The target is SpaI from Bacillus subtilis: GSTMHFTDDNENDTSETMESLIDKGKLDQVVYDDQLYHLKEKVDEDKKGKVIGAIGQTFFVDGDGKRWSEEELKEPYISNNPDEIREKKPLRYGKVYSTNEDSDAKDEIIVEFNREYYRAVLIKNEKE

The starting nanobody, numbered sequentially along its chain: EVQLLESGGGLVQPGGSLRLSCAASGRTFSTYSRAWFRQAPGKERELVSEIFRSGYIMYADSVKGRFTISRDNSKNTLYLQMNSLKPEDTAVYYCNAEFKDGGIINYYWGQGTLVTVSS

Predicted starting complex, target first:
Amino acid sequence: GSTMHFTDDNENDTSETMESLIDKGKLDQVVYDDQLYHLKEKVDEDKKGKVIGAIGQTFFVDGDGKRWSEEELKEPYISNNPDEIREKKPLRYGKVYSTNEDSDAKDEIIVEFNREYYRAVLIKNEKE
Amino acid sequence: EVQLLESGGGLVQPGGSLRLSCAASGRTFSTYSRAWFRQAPGKERELVSEIFRSGYIMYADSVKGRFTISRDNSKNTLYLQMNSLKPEDTAVYYCNAEFKDGGIINYYWGQGTLVTVSS
């Protein structure tokens, strides 16, 4: 009905998941609130506004492109081989913030990635 | 809230060793990811080593084989054993703890301890 159309965000919703993006090697994109965002440049921490949510997941990717969860690297994965440990790159996604200029806009957000803050820009579905 | 206090920095000759400590207060450390970072003059802060909550351990390539991260949960303390020190290891070393609560990740940083490797 008409009430469903009042929240047009569904038309821009993505079926992507963080897992799928990582598996495809699209490490410059994230999914937040069912929307796809393109990670841009690192920004200073004073550019962030209020916390609006979190992605809150940590993944690892090895040199072959295989994705690992933190759980998969727990017990019994204790390696004495530093090369195995060193080749898994962490992808740590944390809090999501509004920008300090407009706490209500969702076109641009700040994403915490590997302990740094990144500006992220909404990827809009093609519309005519 | 969590407070982190680093110690053990100082002046040491190349080839020498130091052991850094990071004592936590306020909350028990056992459920946190814990890390050592360093920042040399004019450079960005970089990860040195991390123990993830799961027990998985990482080292930066530049310190692999020379540095060892460890923890003592009974003392709520994180350690970094630094052997075969080089002038390139000169930096302020920071302790970091990551606490995940309901999908929200909080980071806590210590004040830093200076390590100078020089003759």

All structures and binding outcomes here are in silico predictions, not measurements.

What is Y56F+M58F likely to do to binding? Likely diminish it. In the template (the best design so far, here the starting nanobody), CDR2 residue Y56 rests on the target's F60 and L73, and M58 on its P90. The mutations remove a hydroxyl and replace a flexible chain with a rigid ring. The variant cannot be placed reliably, so either could be responsible.

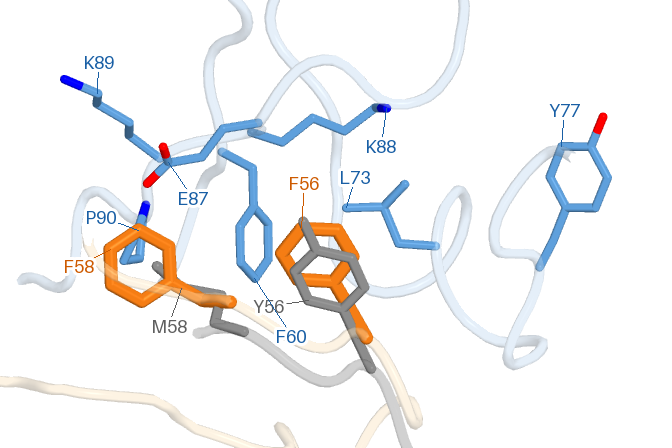
Y56F+M58F near the target's F60, L73 and P90, with old side chains gray, new ones orange and target residues blue. Here and below, any dashes link polar atoms that lie close in one sampled model; some don't hold up in repeat predictions, and the text doesn't count them.

What happens to binding if we go with N106R? It is predicted to get weaker. N106, in CDR3, only grazes the target's K95. Arginine would bring a positive charge near that lysine, so repulsion is a plausible cause, though there is no dependable pose to confirm it.

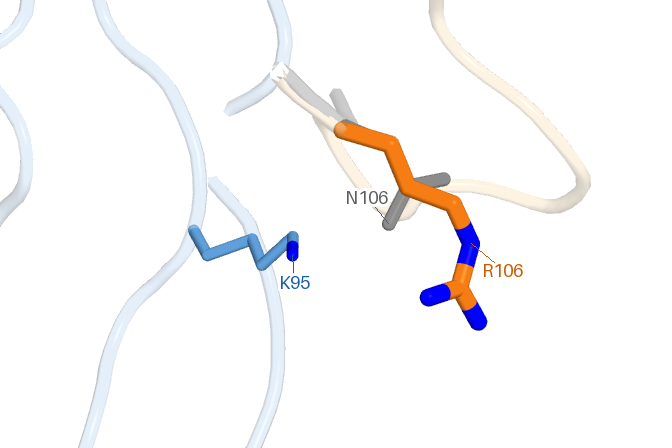
N106R laid onto the template's pose, beside the target's K95.

True or false: Y56N+I57V makes the nanobody a weaker binder of SpaI. True, according to the prediction. The binder's I57 has no lasting contact with the target, whereas its Y56 covers the target's F60 and L73. A small polar asparagine would cover these hydrophobic residues poorly, but the variant's position is uncertain and the mutations are not separated.

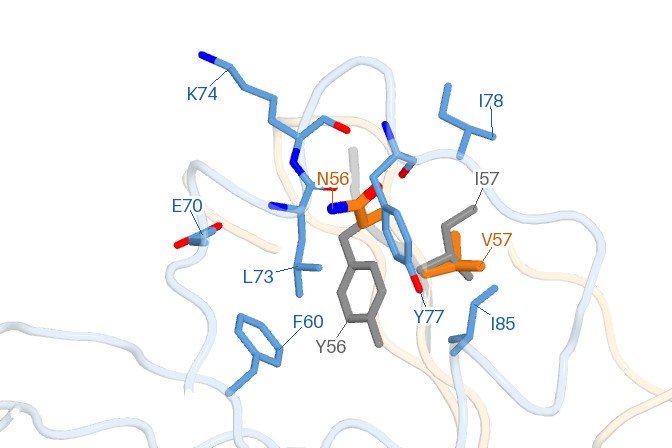
Y56N+I57V laid onto the template's pose, near the target's F60 and L73.

Which direction does the predicted affinity move with Y56H+Y107R? Downward. Histidine offers the target's F60 and L73 a smaller, more polar ring. In CDR3, Y107 lies against the target's E112 and R115, where an arginine might attract the first but repel the second. No clear binding arrangement emerges to test either idea.

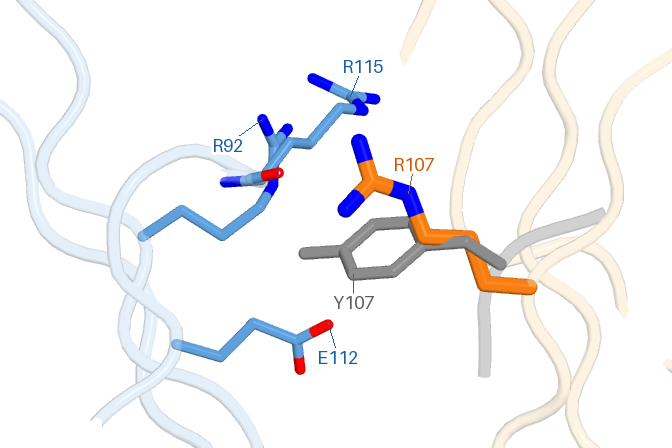
Y107R laid onto the template's pose, with the target's R92, E112 and R115.

Does M58L+K100R weaken binding? No, it is predicted to strengthen it. The binder's L58 keeps methionine's contact with the target's P90 and also touches E87. In CDR3, K100 only brushes the target's G56 and Q57, while R100 hydrogen bonds to its T58, perhaps helped by arginine's broad array of donors.

Elsewhere, the binder's S54 gains a backbone hydrogen bond to E70, its Y56 a hydrogen bond to the K88 backbone, and its K64 a salt bridge with E87. The credit cannot be divided, and both mutations enter the template.

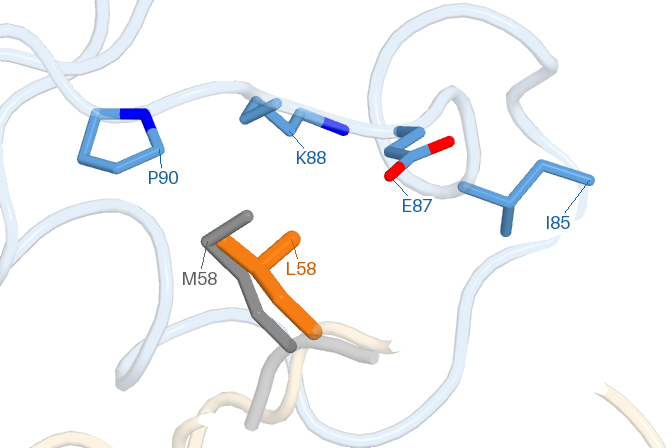
M58L beside the target's E87, K88 and P90.

True or false: the Y56R+I105L variant would outperform the template. False, it is predicted to underperform badly. The binder's Y56 now packs on the target's F60, L73 and K88, a hydrophobic and positive setting that seems ill suited to arginine. In CDR3, I105 lies over the target's G56 and G94, where leucine's different branching may alter the fit. The variant finds no convincing pose.

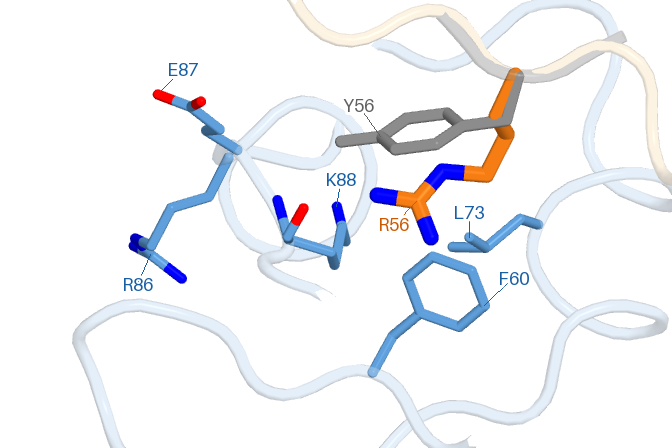
Y56R laid onto the template's pose, near the target's F60, L73 and K88.

What is F52I+N106I likely to do to binding? Likely reduce it. The CDR2 ring of F52 spans the target's F60 and P90, but isoleucine reaches only F60. In this template N106 hydrogen bonds to the target's K95, which an isoleucine side chain cannot do. The backbone bond from the binder's S54 to E70 also disappears, and any of these losses could contribute.

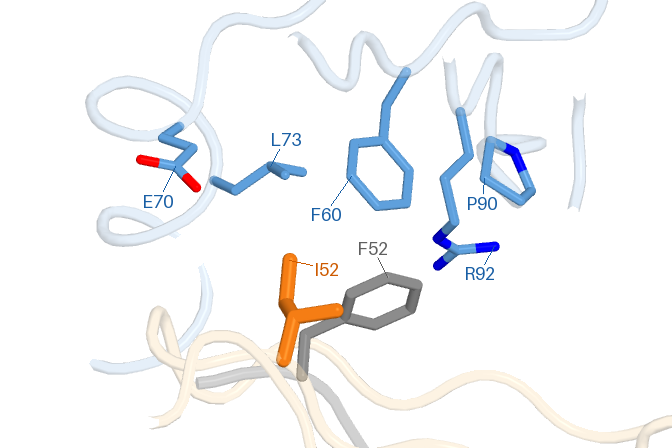
F52I with the target's F60, L73 and P90.

What happens to binding if we go with R53N+R100S? It weakens in the model. R53, in CDR2, makes a backbone hydrogen bond to the target's E70, which N53 hardly touches. S100 loses the hydrogen bond to the target's T58, probably because serine is too short. Both mutations also remove positive charge, and their effects cannot be told apart.

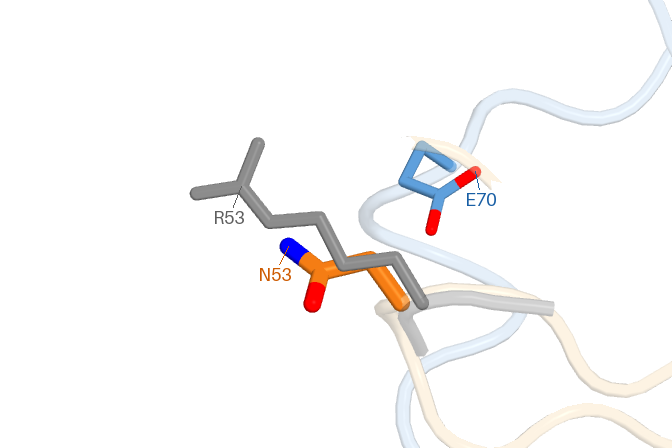
R53N beside the target's E70.

True or false: F52I+Y59R makes the nanobody a weaker binder. True, it is expected to become weaker. I52 touches the target's F60 and L73 but again misses P90, and R59, in CDR2, gives up tyrosine's faint contact with the target's E87.

The binder's L58 gains packing on F60 and its R100 a salt bridge with E70, but its S54 and Y56 lose their hydrogen bonds to E70 and K88. Both designs containing F52I fall behind, which suggests that the ring matters without isolating it.

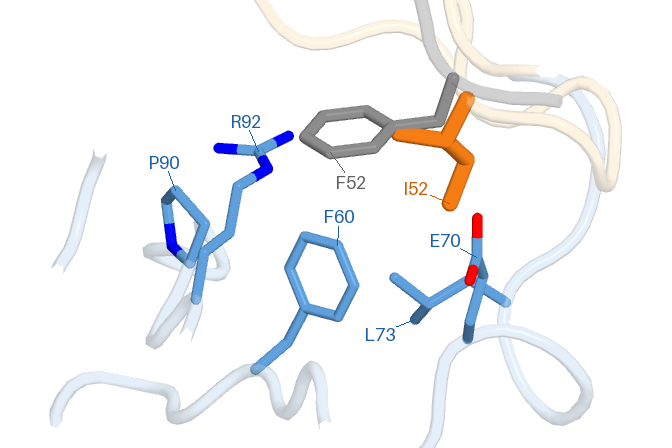
F52I among the target's F60, E70, L73 and P90.

Which direction does the predicted affinity move with S54G+R100M? Sharply downward. S54, in CDR2, sits against E70 and K74 on a target helix. Glycine removes that side chain and may loosen the loop, while methionine cannot reproduce R100's hydrogen bond to the target's T58. Without a trustworthy pose, these remain inferences.

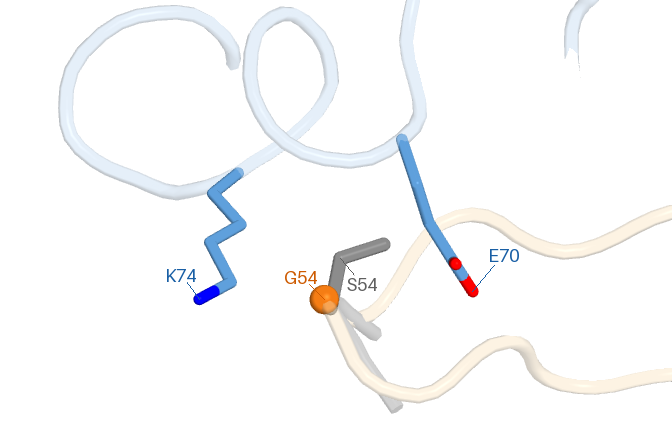
S54G near the target's E70 and K74.

Does I104T+I105F weaken binding? No, the prediction is that it strengthens it. In CDR3, T104 touches the target's K95 more lightly than isoleucine does. F105 keeps the contacts with the target's G56 and G94 and spreads onto Q57, R92 and Y93. Glycines have no side chain, so they plausibly leave room for a flat ring against these strands.

The binder's R53 also gains packing on E70, while its S54 loses the backbone bond there. F105 looks like the main contributor, but it is not tested alone, and both mutations join the template.

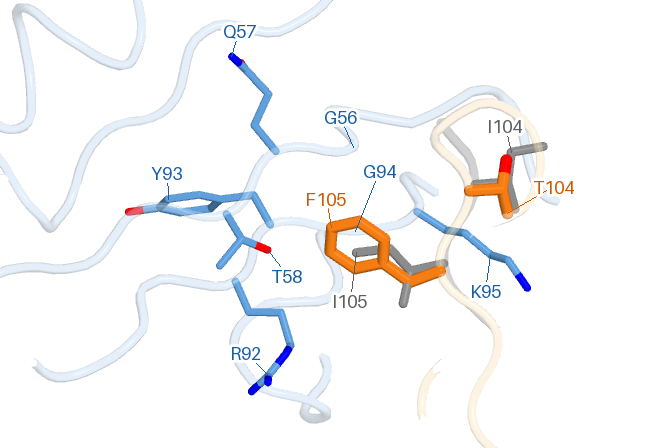
I104T+I105F with the target's G56, Q57, R92, Y93, G94 and K95.

True or false: the L58E+Y107Q variant would outperform the template. False, it is predicted to fall far short. The binder's L58 packs on the target's E87 and P90, so glutamate would put like charges together and lose hydrophobic contact. Y107 now lies against the target's R92 and R115, and glutamine lacks the aromatic face that arginines favor. Both explanations are tentative, as the variant has no settled pose.

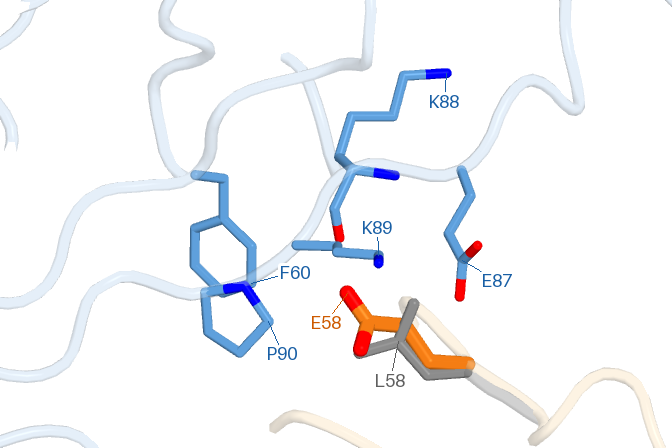
L58E laid onto the template's pose, near the target's E87 and P90.

What is Y56N likely to do to binding? Likely diminish it greatly, and here the mutation stands alone. The binder's tyrosine packs on the target's F60, L73 and K88 and hydrogen bonds to the K88 backbone. With asparagine, no reliable complex is predicted. The position appears to need both a large ring and a hydroxyl at its tip, which fits the setbacks in designs carrying phenylalanine, histidine or arginine there.

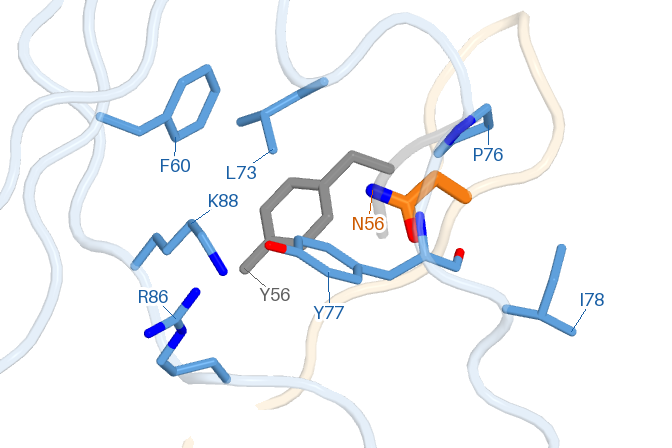
Y56N with the target's F60, L73 and K88.

What happens to binding if we go with E50D+R53H? It is predicted to get much weaker. E50, in CDR2, forms salt bridges with the target's R92 and R115, and R53 now forms one with its E70. Aspartate keeps the charge but may not reach, and histidine is shorter than arginine and mostly neutral. The variant's placement is too uncertain to show which matters more.

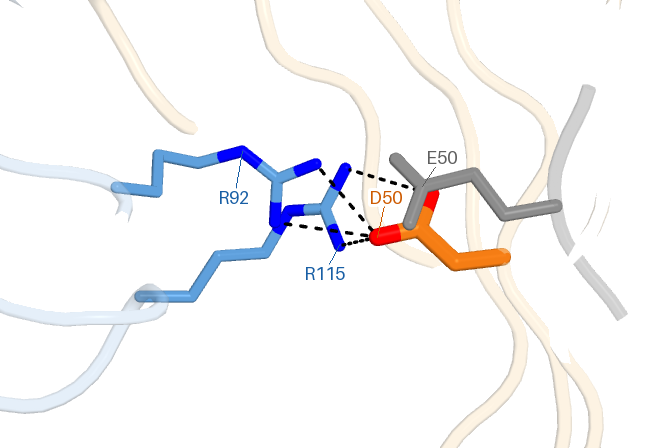
E50D beside the target's R92 and R115.

True or false: E50W+R53N makes the nanobody a weaker binder. True, it is expected to become far weaker. Tryptophan puts a bulky, uncharged ring where E50 pairs with the target's R92 and R115, and asparagine cannot keep R53's salt bridge to the target's E70. No credible pose results. Glutamate's charge and length probably both count, although position 53 changes alongside it each time.

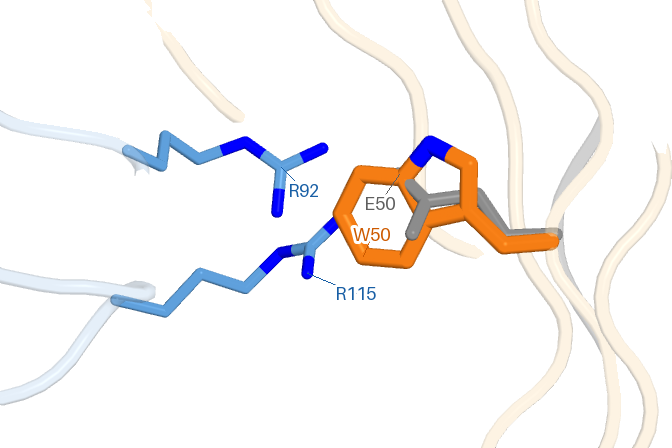
E50W laid onto the template's pose, with the target's R92 and R115.

Which direction does the predicted affinity move with Y32N+Y59E? Steeply downward. Y32, in CDR1, packs on the target's T58, while N32 only skims T58 and E70. E59 loses tyrosine's light touch on the target's E87, a like charge.

The binder's R53 also loses its packing and salt bridge with E70, and its R100 the hydrogen bond to T58. A regained bond from its N106 to K95 does not compensate. Y32 may support the neighboring contacts, but its role is not isolated.

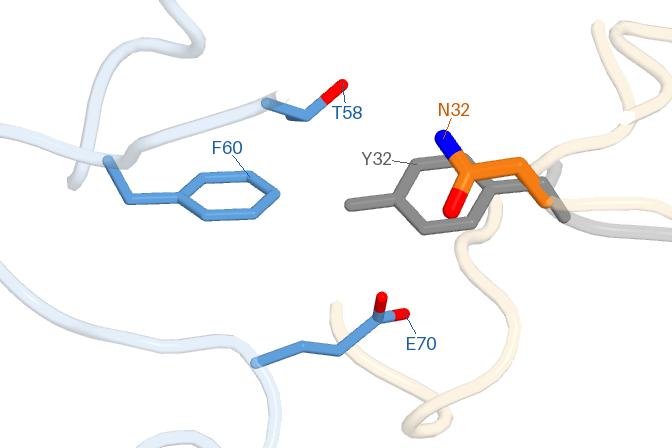
Y32N near the target's T58, F60 and E70.

Does S54F weaken binding? No, it is predicted to strengthen it. In this template the binder's serine scarcely reaches the target's E70, L73 and K74. Phenylalanine packs on all of them and on F60, apparently filling a space between helix and strand.

The binder's Y32 shifts from T58 to pack on and hydrogen bond with E70, and its E98 gains packing on R92. Its R53 loses both packing and salt bridge with E70, so that pairing seems dispensable. S54F earns the gain alone and enters the template.

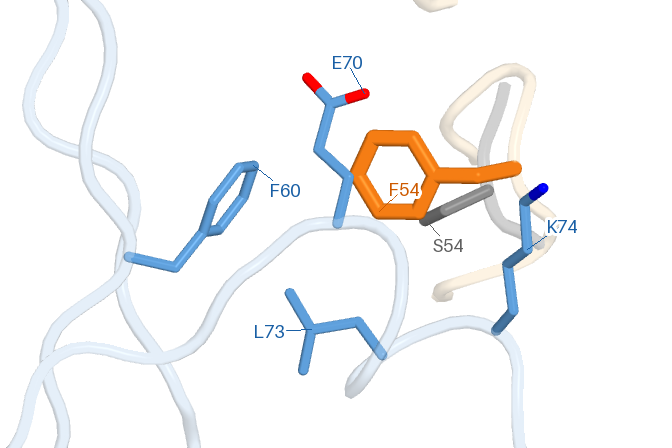
S54F with the target's F60, E70, L73 and K74.

True or false: the R100S+N106D variant would outperform the template. False, it is predicted to underperform. D106 turns a marginal contact with the target's K95 into a salt bridge. S100 removes a positive charge from near the target's R92, but also loses the hydrogen bond to its T58.

The binder's E98 gains a salt bridge with R115, its Y32 shifts its packing from E70 back to T58, and its F105 loses contact with R92. The new charge pairs apparently do not cover the losses, though N106D alone is untested.

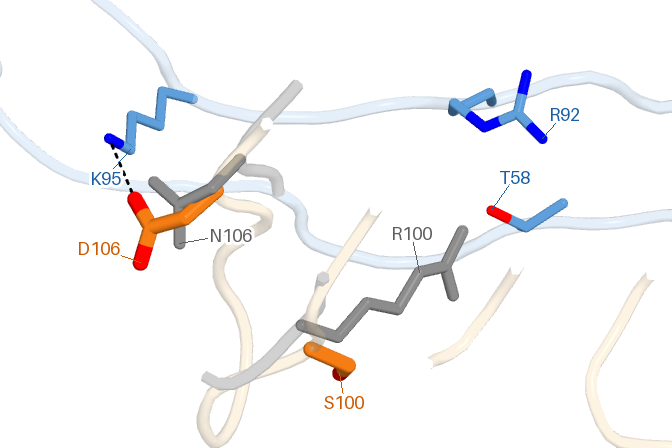
R100S+N106D with the target's T58, R92 and K95.

Which design comes out best? The one carrying S54F+M58L+K100R+I104T+I105F, which has a confidently modelled interface and is predicted to bind far better than the starting nanobody: EVQLLESGGGLVQPGGSLRLSCAASGRTFSTYSRAWFRQAPGKERELVSEIFRFGYILYADSVKGRFTISRDNSKNTLYLQMNSLKPEDTAVYYCNAEFRDGGTFNYYWGQGTLVTVSS

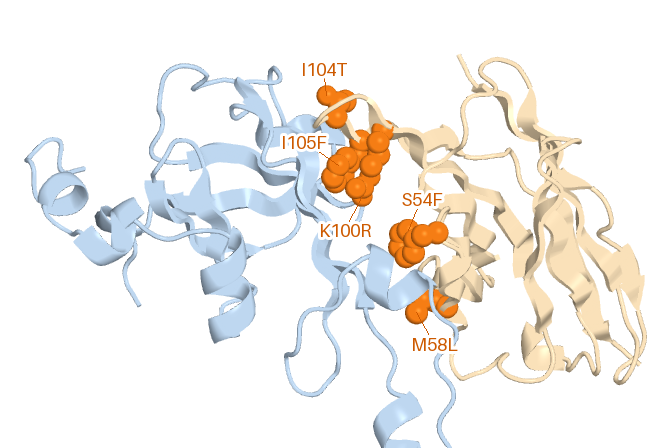
The final complex, with the target pale blue, the binder pale orange and side chains that differ from the start as orange spheres.

What does SpaI want from a binder? The predictions favor aromatic cover for its F60, L73 and P90, supplied by the binder's F52, F54 and Y56, with L58 alongside. The evidence is cleanest for phenylalanine at 54 and tyrosine at 56, each tested by a single mutation. They also favor a flat ring at 105 over the target's G56 and G94.

Around the target's R92 and R115, the favored design keeps the acidic E50 and E98, hydrogen bonds from S33 and N96, and the rings of F37 and Y107. The binder's Y32 hydrogen bonds to the target's E70, and its R100 to the target's T58.

The predictions argue against replacing Y56 and against arginine at 106, next to the target's K95. Less directly, since these mutations come in pairs, they discourage shrinking the rings at 32, 52 and 107, changing E50 or R100, and placing acids at 58 or 59 near the target's E87. An added salt bridge does not by itself guarantee better predicted binding.